# Editing a nanobody against nitrogen regulatory protein P-II

The target is nitrogen regulatory protein P-II from Alphaproteobacteria.

Target sequence: MAHPRKKIEIIVEAPLQKPVLDWLSAQGVKGWSLFPRVIGGGKHGERSGDDITRAFDNVMIVAVATEPVARVVLDGFHTRFADAVAVVYISDVEVSRADRF

Starting nanobody, numbered sequentially rather than by an antibody scheme: QVQLQESGGGLVQAGGSLRLSCAASGFTYSIQKTGWYRQAPGKEREFVAAIYRSGSTNYADSVKGRFTISRDNAKNTVYLQMNSLKPEDTAVYYCAALAIESLRILRYWGQGTQVTVSS

Computed backbone of the complex, before any changes:
């Protein structure tokens, strides 16, 4: 039986990954996946950043949580990380095992 | 068309000063962070200083107390005041800006300006 949850996605500057992950745990996020090198672009293959230097990497953090936890993260992120260059959003998902989220 | 244009580089004696400018044009969305990076011959590009939209600033340890980043919002220009210059400050200095558009973080680079500090 499928169970409704929220997916949280955060794109943020790489130096903030540890503080953000620590904060997510403190809010009740039980687990996450990190994509360590996120390159943005358009339809014509445009890229942002320099592939040779890691100083400009953005990371993507993906987590699945209950709606109350996801709402706390969405609503509180920019209060907690006021200067972060970040994009934060949530979306609806269904999970096959409710007890893991 | 989005552009970052650096200016103010040049040759200076050790102990001297330079002021770099980074003029931004063509942005249709707000810039969240503007910073300076530098690359010496044979080395990786390294962080120097940044100013956030809030006005908060951050500096690399190697330049604290000598360099000051500032912003003139009326001119869409960010400045790097470099005092007490040392030969190890010799590098190409690049301006970079981070902006948010359509749930993406976009990063733009200037073309770089050479700073040479002679002993």
């Amino acid at each position: 039986m499928a169970h409704p949850r929220k997916k949280i996605e955060i794109i943020v500057e790489a130096p903030l990954q540890k503080p953000v992950l620590d904060w997510l745990s403190a809010q009740g996020v039980k687990g996450w996946s990190l994509f360590p090198r996120v390159i943005g672009g358009g339809k014509h293959g445009e890229r942002s950043g320099d592939d040779i230097t890691r100083a400009f990497d953005n990371v993507m953090i993906v987590a699945v949580a209950t709606e109350p936890v996801a709402r706390v993260v969405l609503d509180g992120f920019h209060t907690r990380f006021a200067d972060a260059v970040a994009v934060v959003y949530i979306s609806d998902v269904e999970v096959s095992r409710a007890d893991r989220f | 068309q989005v552009q970052l244009q650096e200016s103010g580089g040049g040759l200076v004696q050790a102990g001297g000063s330079l002021r770099l400018s980074c003029a931004a044009s063509g942005f249709t969305y707000s810039i969240q962070k503007t910073g300076w990076y530098r690359q010496a011959p044979g080395k990786e590009r390294e962080f120097v200083a940044a100013i956030y939209r809030s006005g908060s600033t951050n500096y690399a340890d190697s330049v604290k107390g000598r360099f000051t980043i500032s912003r003139d919002n009326a001119k869409n220009t960010v400045y790097l005041q470099m005092n007490s210059l040392k030969p190890e400050d010799t590098a190409v200095y690049y301006c970079a800006a981070l902006a948010i558009e359509s749930l993406r973080i976009l990063r733009y680079w200037g073309q770089g300006t050479q700073v040479t500090v002679s002993s």

All structures and binding outcomes here are computed predictions, not measurements.

## CDR3 and the target's strands

The first variant makes two edits in the binder's CDR3, Glu101→Gln and Leu103→Ile, and the predicted outcome for binding is an improvement. Residue 101 has no stable partner in either form, while residue 103 lies against the target's Val87 and Tyr89 before and after. Removing a charge may help, or the β-branched isoleucine may suit that strand better, but the contacts cannot separate the two. Both edits carry forward into the incumbent, the best design so far.

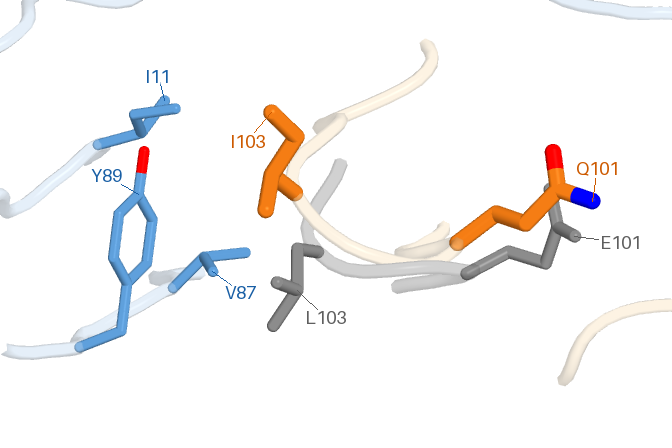
Leu103→Ile and Glu101→Gln, with old side chains in gray, new ones in orange, and the target's Ile11, Val87 and Tyr89 in blue. These views use one predicted model apiece and draw its polar contacts as dashes; some don't hold up in repeat predictions, and the text doesn't count them.

For Ser102→Ile, between those positions, predicted binding is far lower. The serine only grazes the target's Val87, yet with isoleucine the nanobody cannot be placed reliably. So slight a contact does not explain the loss; perhaps a bulky β-branched residue distorts the loop. Ser102 stays.

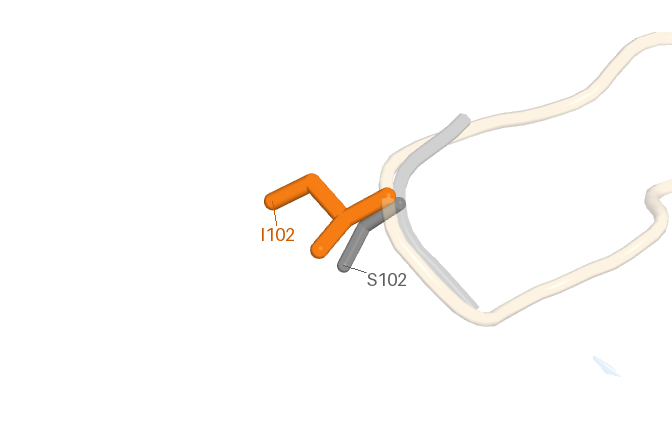
Ser102→Ile, with no target residue near enough to be drawn.

The expected effect on affinity of Ile105→Val, further along CDR3, is detrimental. Isoleucine nestles among the target's Ile11, Val12, Asn58 and Val85, and its backbone hydrogen-bonds to the target's Ser48. Valine keeps only Ile11 and Asn58, which suggests that this largely hydrophobic site needs the longer side chain to fill it. The incumbent stands.

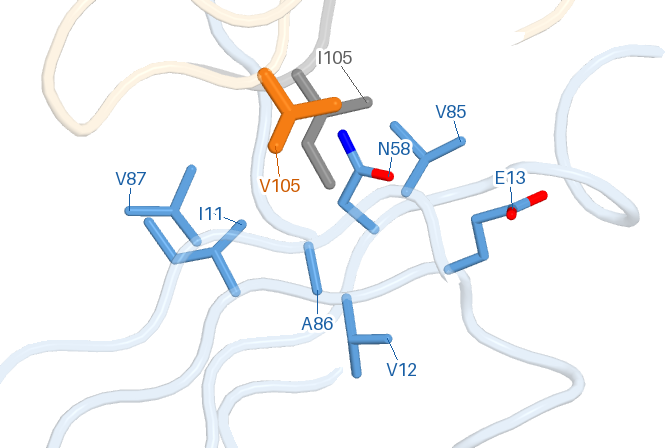
Ile105→Val among the target's Ile11, Val12, Asn58 and Val85.

## Around the target's Phe56, Glu46 and Val85

Arg107→Lys, late in CDR3, is predicted to be neutral for binding. Arginine forms a salt bridge with the target's Asp51, leans on its Phe56 and hydrogen-bonds to that residue's backbone. Lysine pairs with the target's Asp57 instead, and the binder's framework Arg45 loses touch with Phe56. One charge pair seems to substitute for another, and the edit is not kept.

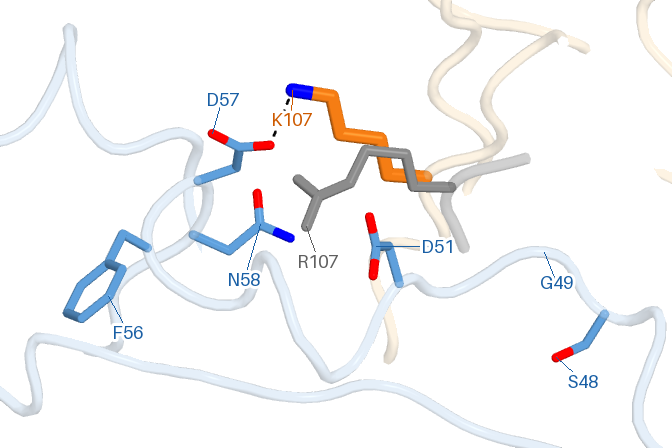
Arg107→Lys near the target's Asp51, Phe56 and Asp57.

The binder next takes Lys33→His in CDR1 together with Leu106→Glu in CDR3, and the computed outcome for binding is a steep decline. In the incumbent, Lys33 makes a salt bridge with the target's Glu13 and touches its Val85, while Leu106 rests on the target's Glu46. The variant has no dependable bound arrangement. Losing the salt bridge and putting one carboxylate beside another are both plausible causes, and both edits are dropped.

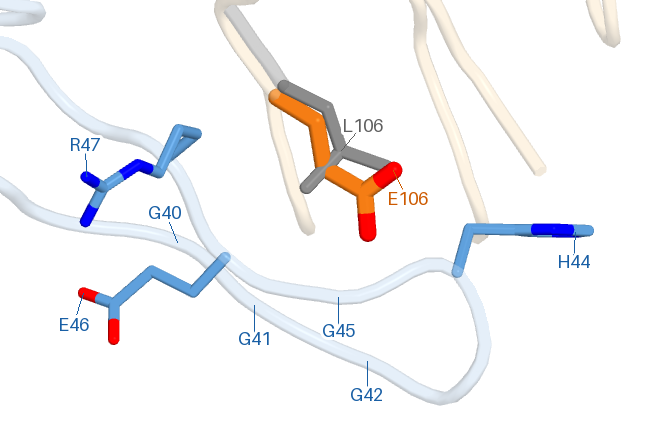
Leu106→Glu beside the target's Gly40, Gly41, Gly42 and Glu46.

For Arg107→Tyr, modelled binding is steady. Tyrosine gives up the salt bridge to the target's Asp51 and the hydrogen bond to its Phe56 backbone, but lies against both Phe56 and Asn58. Aromatic packing may repay the lost polar contacts, so a positive charge appears optional here. The incumbent keeps its arginine.

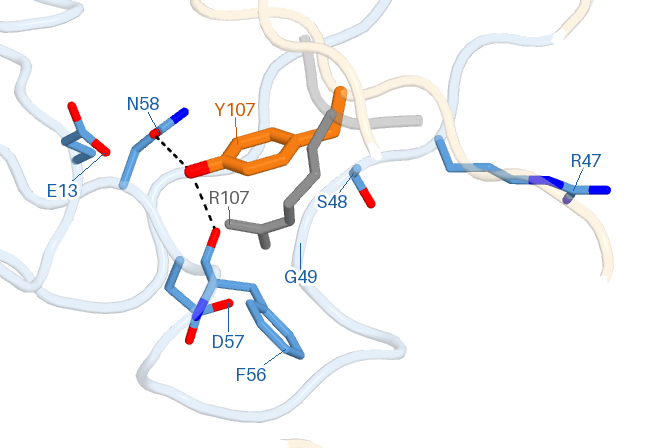
Arg107→Tyr with the target's Phe56, Asp57 and Asn58.

No real effect on affinity is expected from Gln32→Ser in CDR1. Either side chain meets the target's Val85, and the binder's framework Trp109 picks up a contact with the target's Thr53. The glutamine's length and amide seem dispensable, but the edit is not adopted.

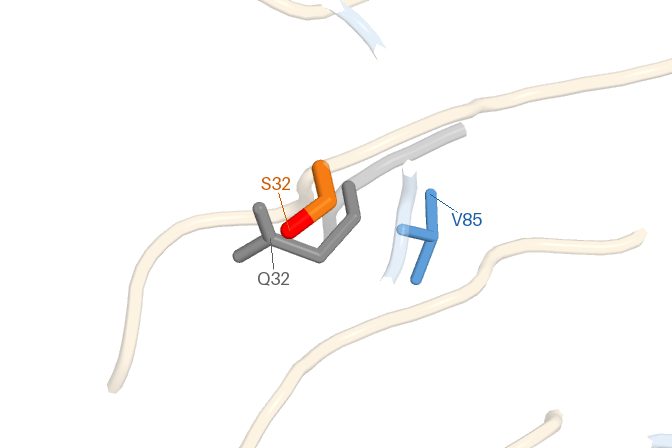
Gln32→Ser next to the target's Val85.

Ile105→Ser in CDR3 is predicted to be strongly unfavorable for binding. Where isoleucine spans the target's Ile11, Val12, Asn58 and Val85, the serine variant yields no trustworthy placement. Serine is smaller than valine and polar too, so it probably leaves the site underfilled while offering a hydroxyl to mostly nonpolar neighbours. Ile105 remains.

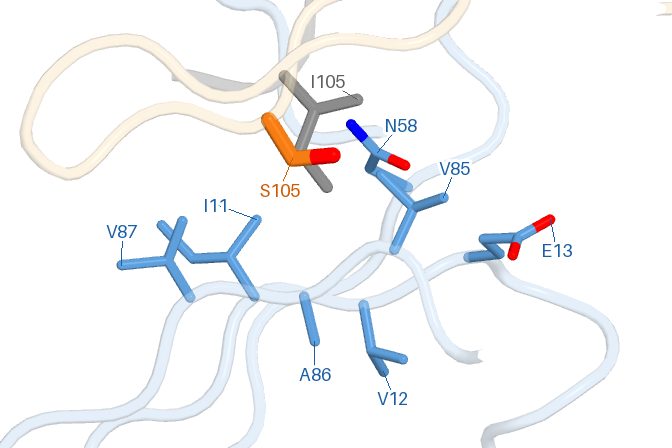
Ile105→Ser amid the target's Ile11, Val12, Asn58 and Val85.

## The target's glycine-rich loop and nearby strands

Two CDR3 edits arrive together, Arg104→Met and Tyr108→His, and predicted binding is essentially unchanged. Arg104 runs along the target's Gly40 and Gly41, hydrogen-bonding to the Gly41 backbone; methionine loses that bond but extends to Gly42. At binder position 108, contact with the target's Glu46 gives way to a faint brush with its Arg47. Neither original side chain looks essential, though opposing effects could cancel. Neither edit is kept.

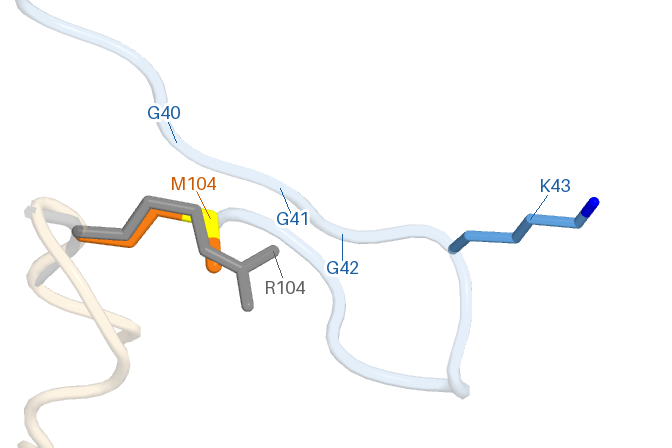
Arg104→Met along the target's Gly40, Gly41, Gly42 and Lys43.

For Leu98→Lys, near the start of CDR3, computed binding is higher. Leucine touches the target's Glu13 and Val85 but has nothing to offer the carboxylate. Lysine keeps both contacts and adds a salt bridge to Glu13, packing against the target's Phe56, and hydrogen bonds to the Phe56 backbone and Asn58. Its hydrocarbon stem plausibly does the leucine's job while its amine satisfies the polar groups.

Nearby, the binder's Ala96 gains contact with Phe56 as its Arg45 loses it, and its Arg107 trades the hydrogen bond to Phe56 for contacts with the target's Glu46. Lys98 joins the incumbent.

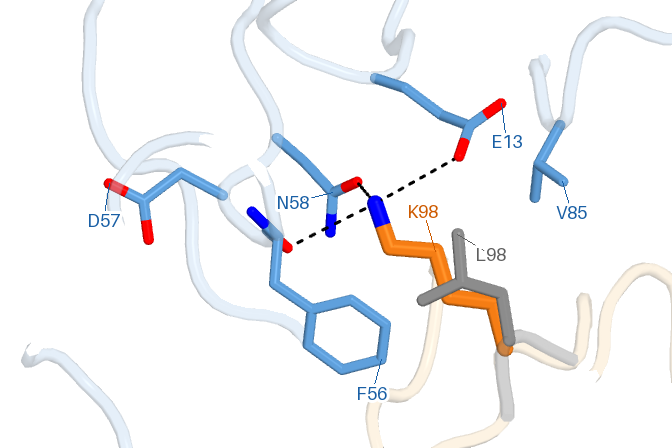
Leu98→Lys among the target's Glu13, Phe56, Asn58 and Val85.

The expected effect on affinity of Ser102→Glu in CDR3 is negligible. Like serine, glutamate only skims the target's Val87, and the binder's Arg107 loses its backbone hydrogen bond to the target's Glu46 at no evident cost. A larger residue can therefore fit, hinting that isoleucine's trouble lies in its branching or hydrophobicity, although the incumbent has since changed. Serine is retained.

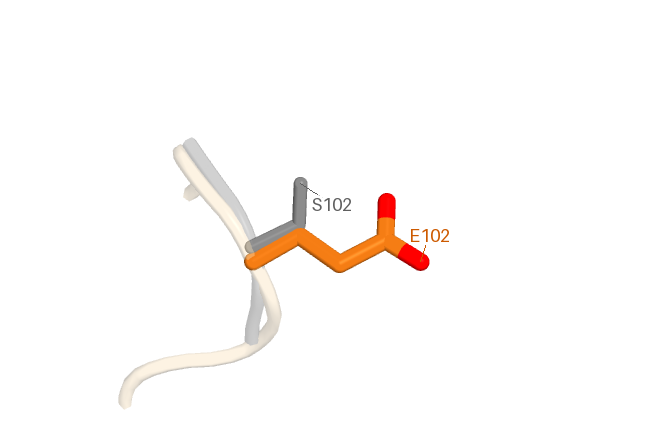
Ser102→Glu, with no target residue within drawing range.

## CDR2 and the target's Asp83

Ser54→Gly in CDR2 is modelled as neutral for binding. The serine's hydrogen bond to the target's Asp83 disappears, leaving a marginal contact. Meanwhile the binder's Tyr37 reaches the target's Thr53, and the binder's Tyr52 reaches the target's Val85. Either the bond is worth little or the new packing offsets it, and the incumbent is unchanged.

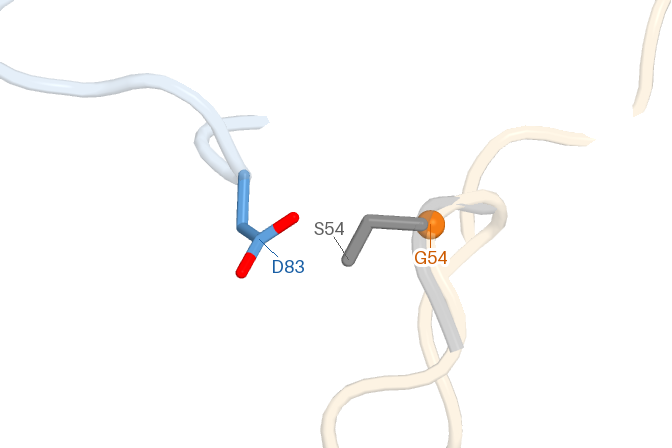
Ser54→Gly opposite the target's Asp83.

The next variant combines Tyr52→His in CDR2 with Tyr108→Asp in CDR3, and the predicted outcome for binding is a large decline. His52 preserves the tyrosine's contact with the target's Asp83 and even adds hydrogen bonds to its side chain and backbone. Tyr108 lightly brushes the target's Phe56, whereas Asp108 has no lasting partner, and the binder's Arg107 comes away from the target's Glu46. A new carboxylate may be unwelcome near this acidic loop, but neither edit is tested alone. Both are discarded.

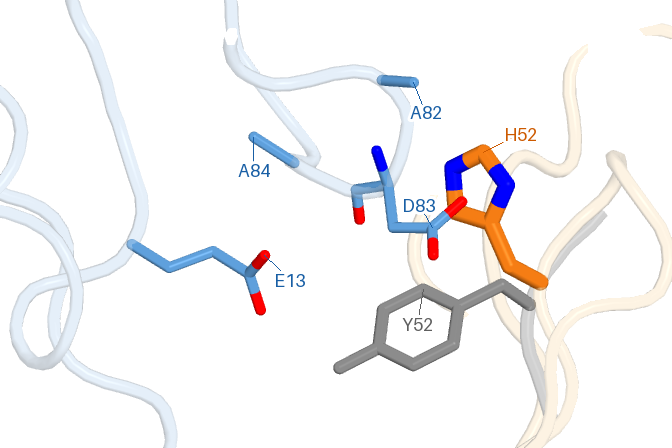
Tyr52→His by the target's Ala82, Asp83 and Ala84.

## CDR3 beside the target's Gly41

For Leu106→His, predicted binding is much lower. In this incumbent the leucine sits on the target's Gly41, while histidine hardly reaches Gly41 or Gly42. The binder's Ala96 and Lys98 also stop packing against the target's Phe56, and its Arg107 loses the backbone hydrogen bond to the target's Glu46. Leucine may help seat CDR3 as a whole, which would also fit the result for the pair containing Glu106. It stays.

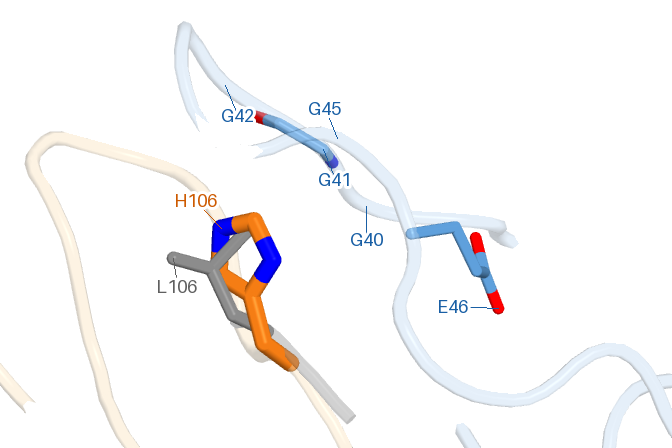
Leu106→His against the target's Gly41, Gly42 and Glu46.

The computed effect on affinity of Arg104→Gly is beneficial. Glycine surrenders the arginine's hydrogen bond to the target's Gly41 backbone and makes only glancing contact with Gly40 and Gly41. However, the binder's Gln101 now meets the target's Gly42 and hydrogen-bonds to its Lys43 backbone, while the binder's Tyr108 bonds to the backbone of the target's Gly45.

Since the variant with a long, uncharged methionine here shows no gain, small size or backbone freedom is a likelier explanation than loss of charge. Gly104 enters the incumbent.

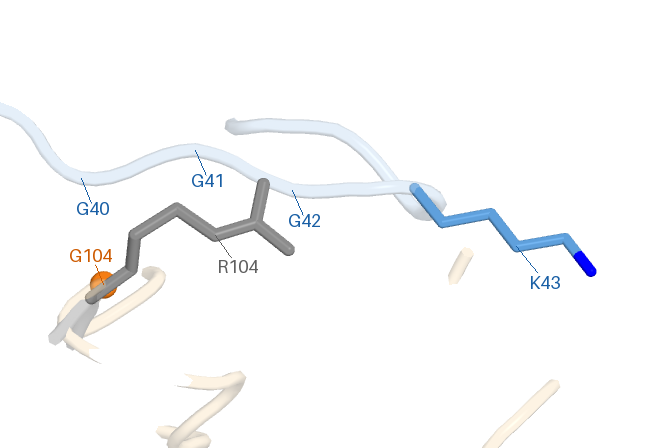
Arg104→Gly beside the target's Gly40, Gly41, Gly42 and Lys43.

## The surface around the target's Val85

Ile105→Asn with Arg107→Tyr, both in CDR3, is predicted to be highly unfavorable for binding. Ile105 now contacts the target's Ile11, Asn58, Val85 and Ala86, of which asparagine retains only Asn58. Tyr107 stays on the target's Phe56 but forfeits the arginine's salt bridges to Glu46 and Asp57. The binder's Tyr108 loses its bond to the target's Gly45, though Leu106 gains the target's Gly42.

The earlier tolerance of Tyr107 points toward the asparagine, with the caveat that Arg107 has different partners in this incumbent. Neither edit carries forward.

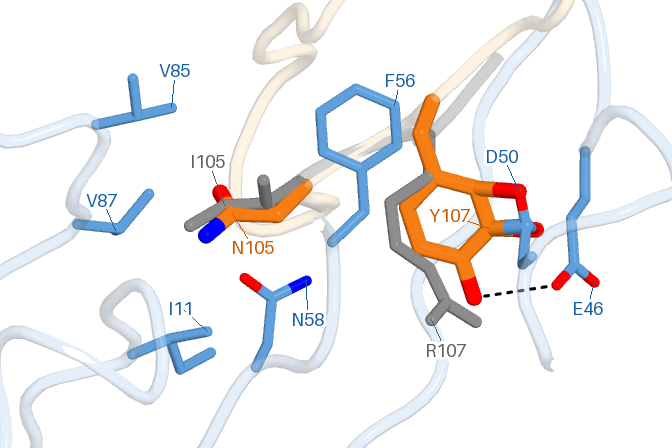
Arg107→Tyr and Ile105→Asn with the target's Ile11, Glu46, Phe56, Asn58 and Val85.

CDR1 receives Lys33→Tyr, and the modelled outcome for binding is a decline. Tyrosine finds the target's Phe56 but gives up the lysine's salt bridge to Glu13 and contact with Val85. Packing also lapses between the binder's Lys98 and Glu13, and between the binder's Arg45 and the target's Thr53. An aromatic contact seems a poor exchange for pairing with that carboxylate, and Lys33 is kept.

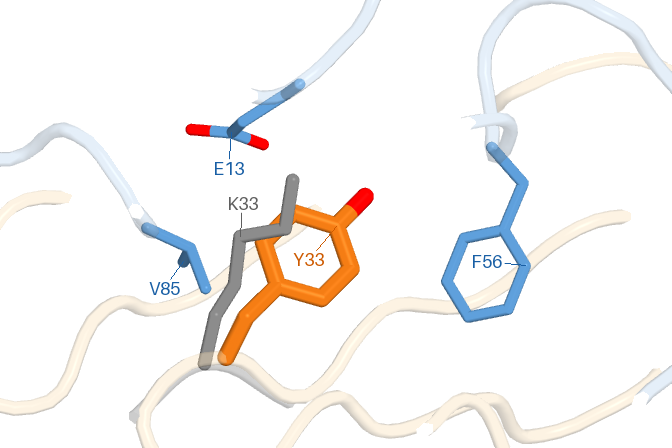
Lys33→Tyr near the target's Glu13, Phe56 and Val85.

For Ile100→Thr in CDR3, expected binding is lower. Isoleucine covers the target's Val85 and Val87, which threonine scarcely reaches, and the bond from the binder's Tyr108 to the target's Gly45 is lost. Both side chains are β-branched, so the missing ingredient is probably nonpolar bulk. The incumbent holds.

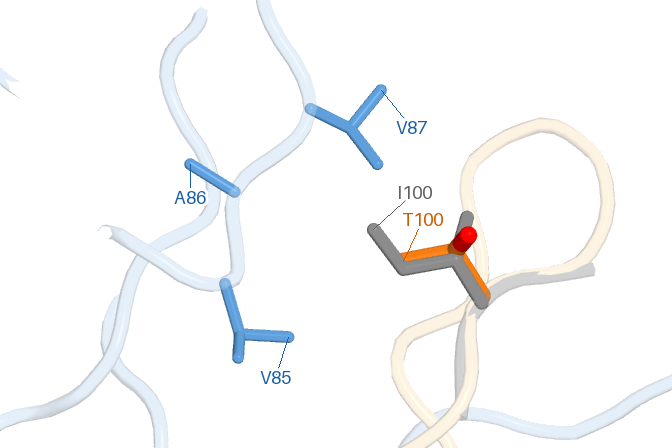
Ile100→Thr over the target's Val85, Ala86 and Val87.

The predicted effect on affinity of Ile105→Glu is severely detrimental. Without the isoleucine against the target's Ile11, Asn58, Val85 and Ala86, no convincing complex emerges. Burying a charge among those residues is likely to be costly, in keeping with the serine and asparagine variants. The edit is rejected.

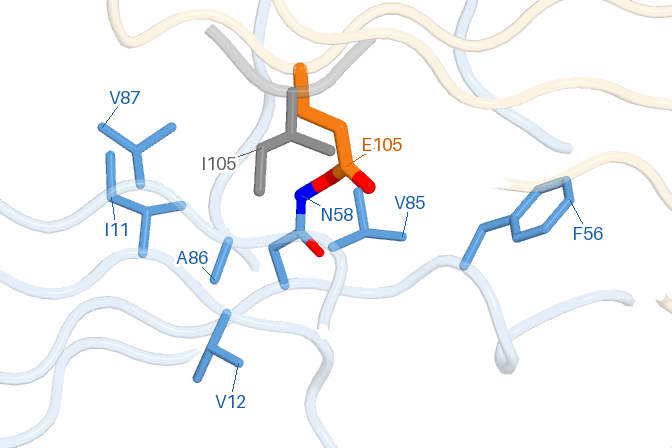
Ile105→Glu among the target's Ile11, Asn58, Val85 and Ala86.

## The whole interface

The best design overall carries Leu98→Lys, Glu101→Gln, Leu103→Ile and Arg104→Gly, all in CDR3. Its predicted binding is far better than the starting nanobody's, although confidence in the modelled interface is only moderate.

Final sequence: QVQLQESGGGLVQAGGSLRLSCAASGFTYSIQKTGWYRQAPGKEREFVAAIYRSGSTNYADSVKGRFTISRDNAKNTVYLQMNSLKPEDTAVYYCAAKAIQSIGILRYWGQGTQVTVSS

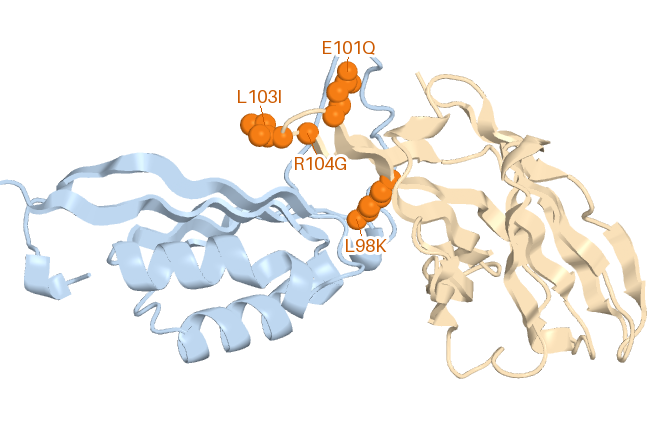
The whole final complex, with the target in pale blue, the binder in pale orange, and side chains that differ from the start as orange spheres.

The predictions favor a binder that covers the target's Ile11, Val85 and Val87 with aliphatic side chains. Binder position 105 is especially demanding: isoleucine beats even valine, and every variant with a polar or charged residue there fares far worse. Position 100 likewise prefers isoleucine to threonine, and Ile103 extends the cover to the target's Tyr89. Beside this patch, the target's Glu13 is best served by lysines at binder positions 33 and 98.

Against the target's glycine-rich loop, the predictions favor leucine at 106 and glycine at 104, which appears to let the binder's Gln101 and Tyr108 reach the target backbone. Binder positions 32, 54 and 107 tolerate the single edits tried, while 102 accepts glutamate but not isoleucine. The edits to avoid are those that shrink or polarize the hydrophobic contacts or remove a partner of the target's Glu13. Acidic residues at binder positions 106 and 108 are also suspect, though that evidence comes only from paired edits.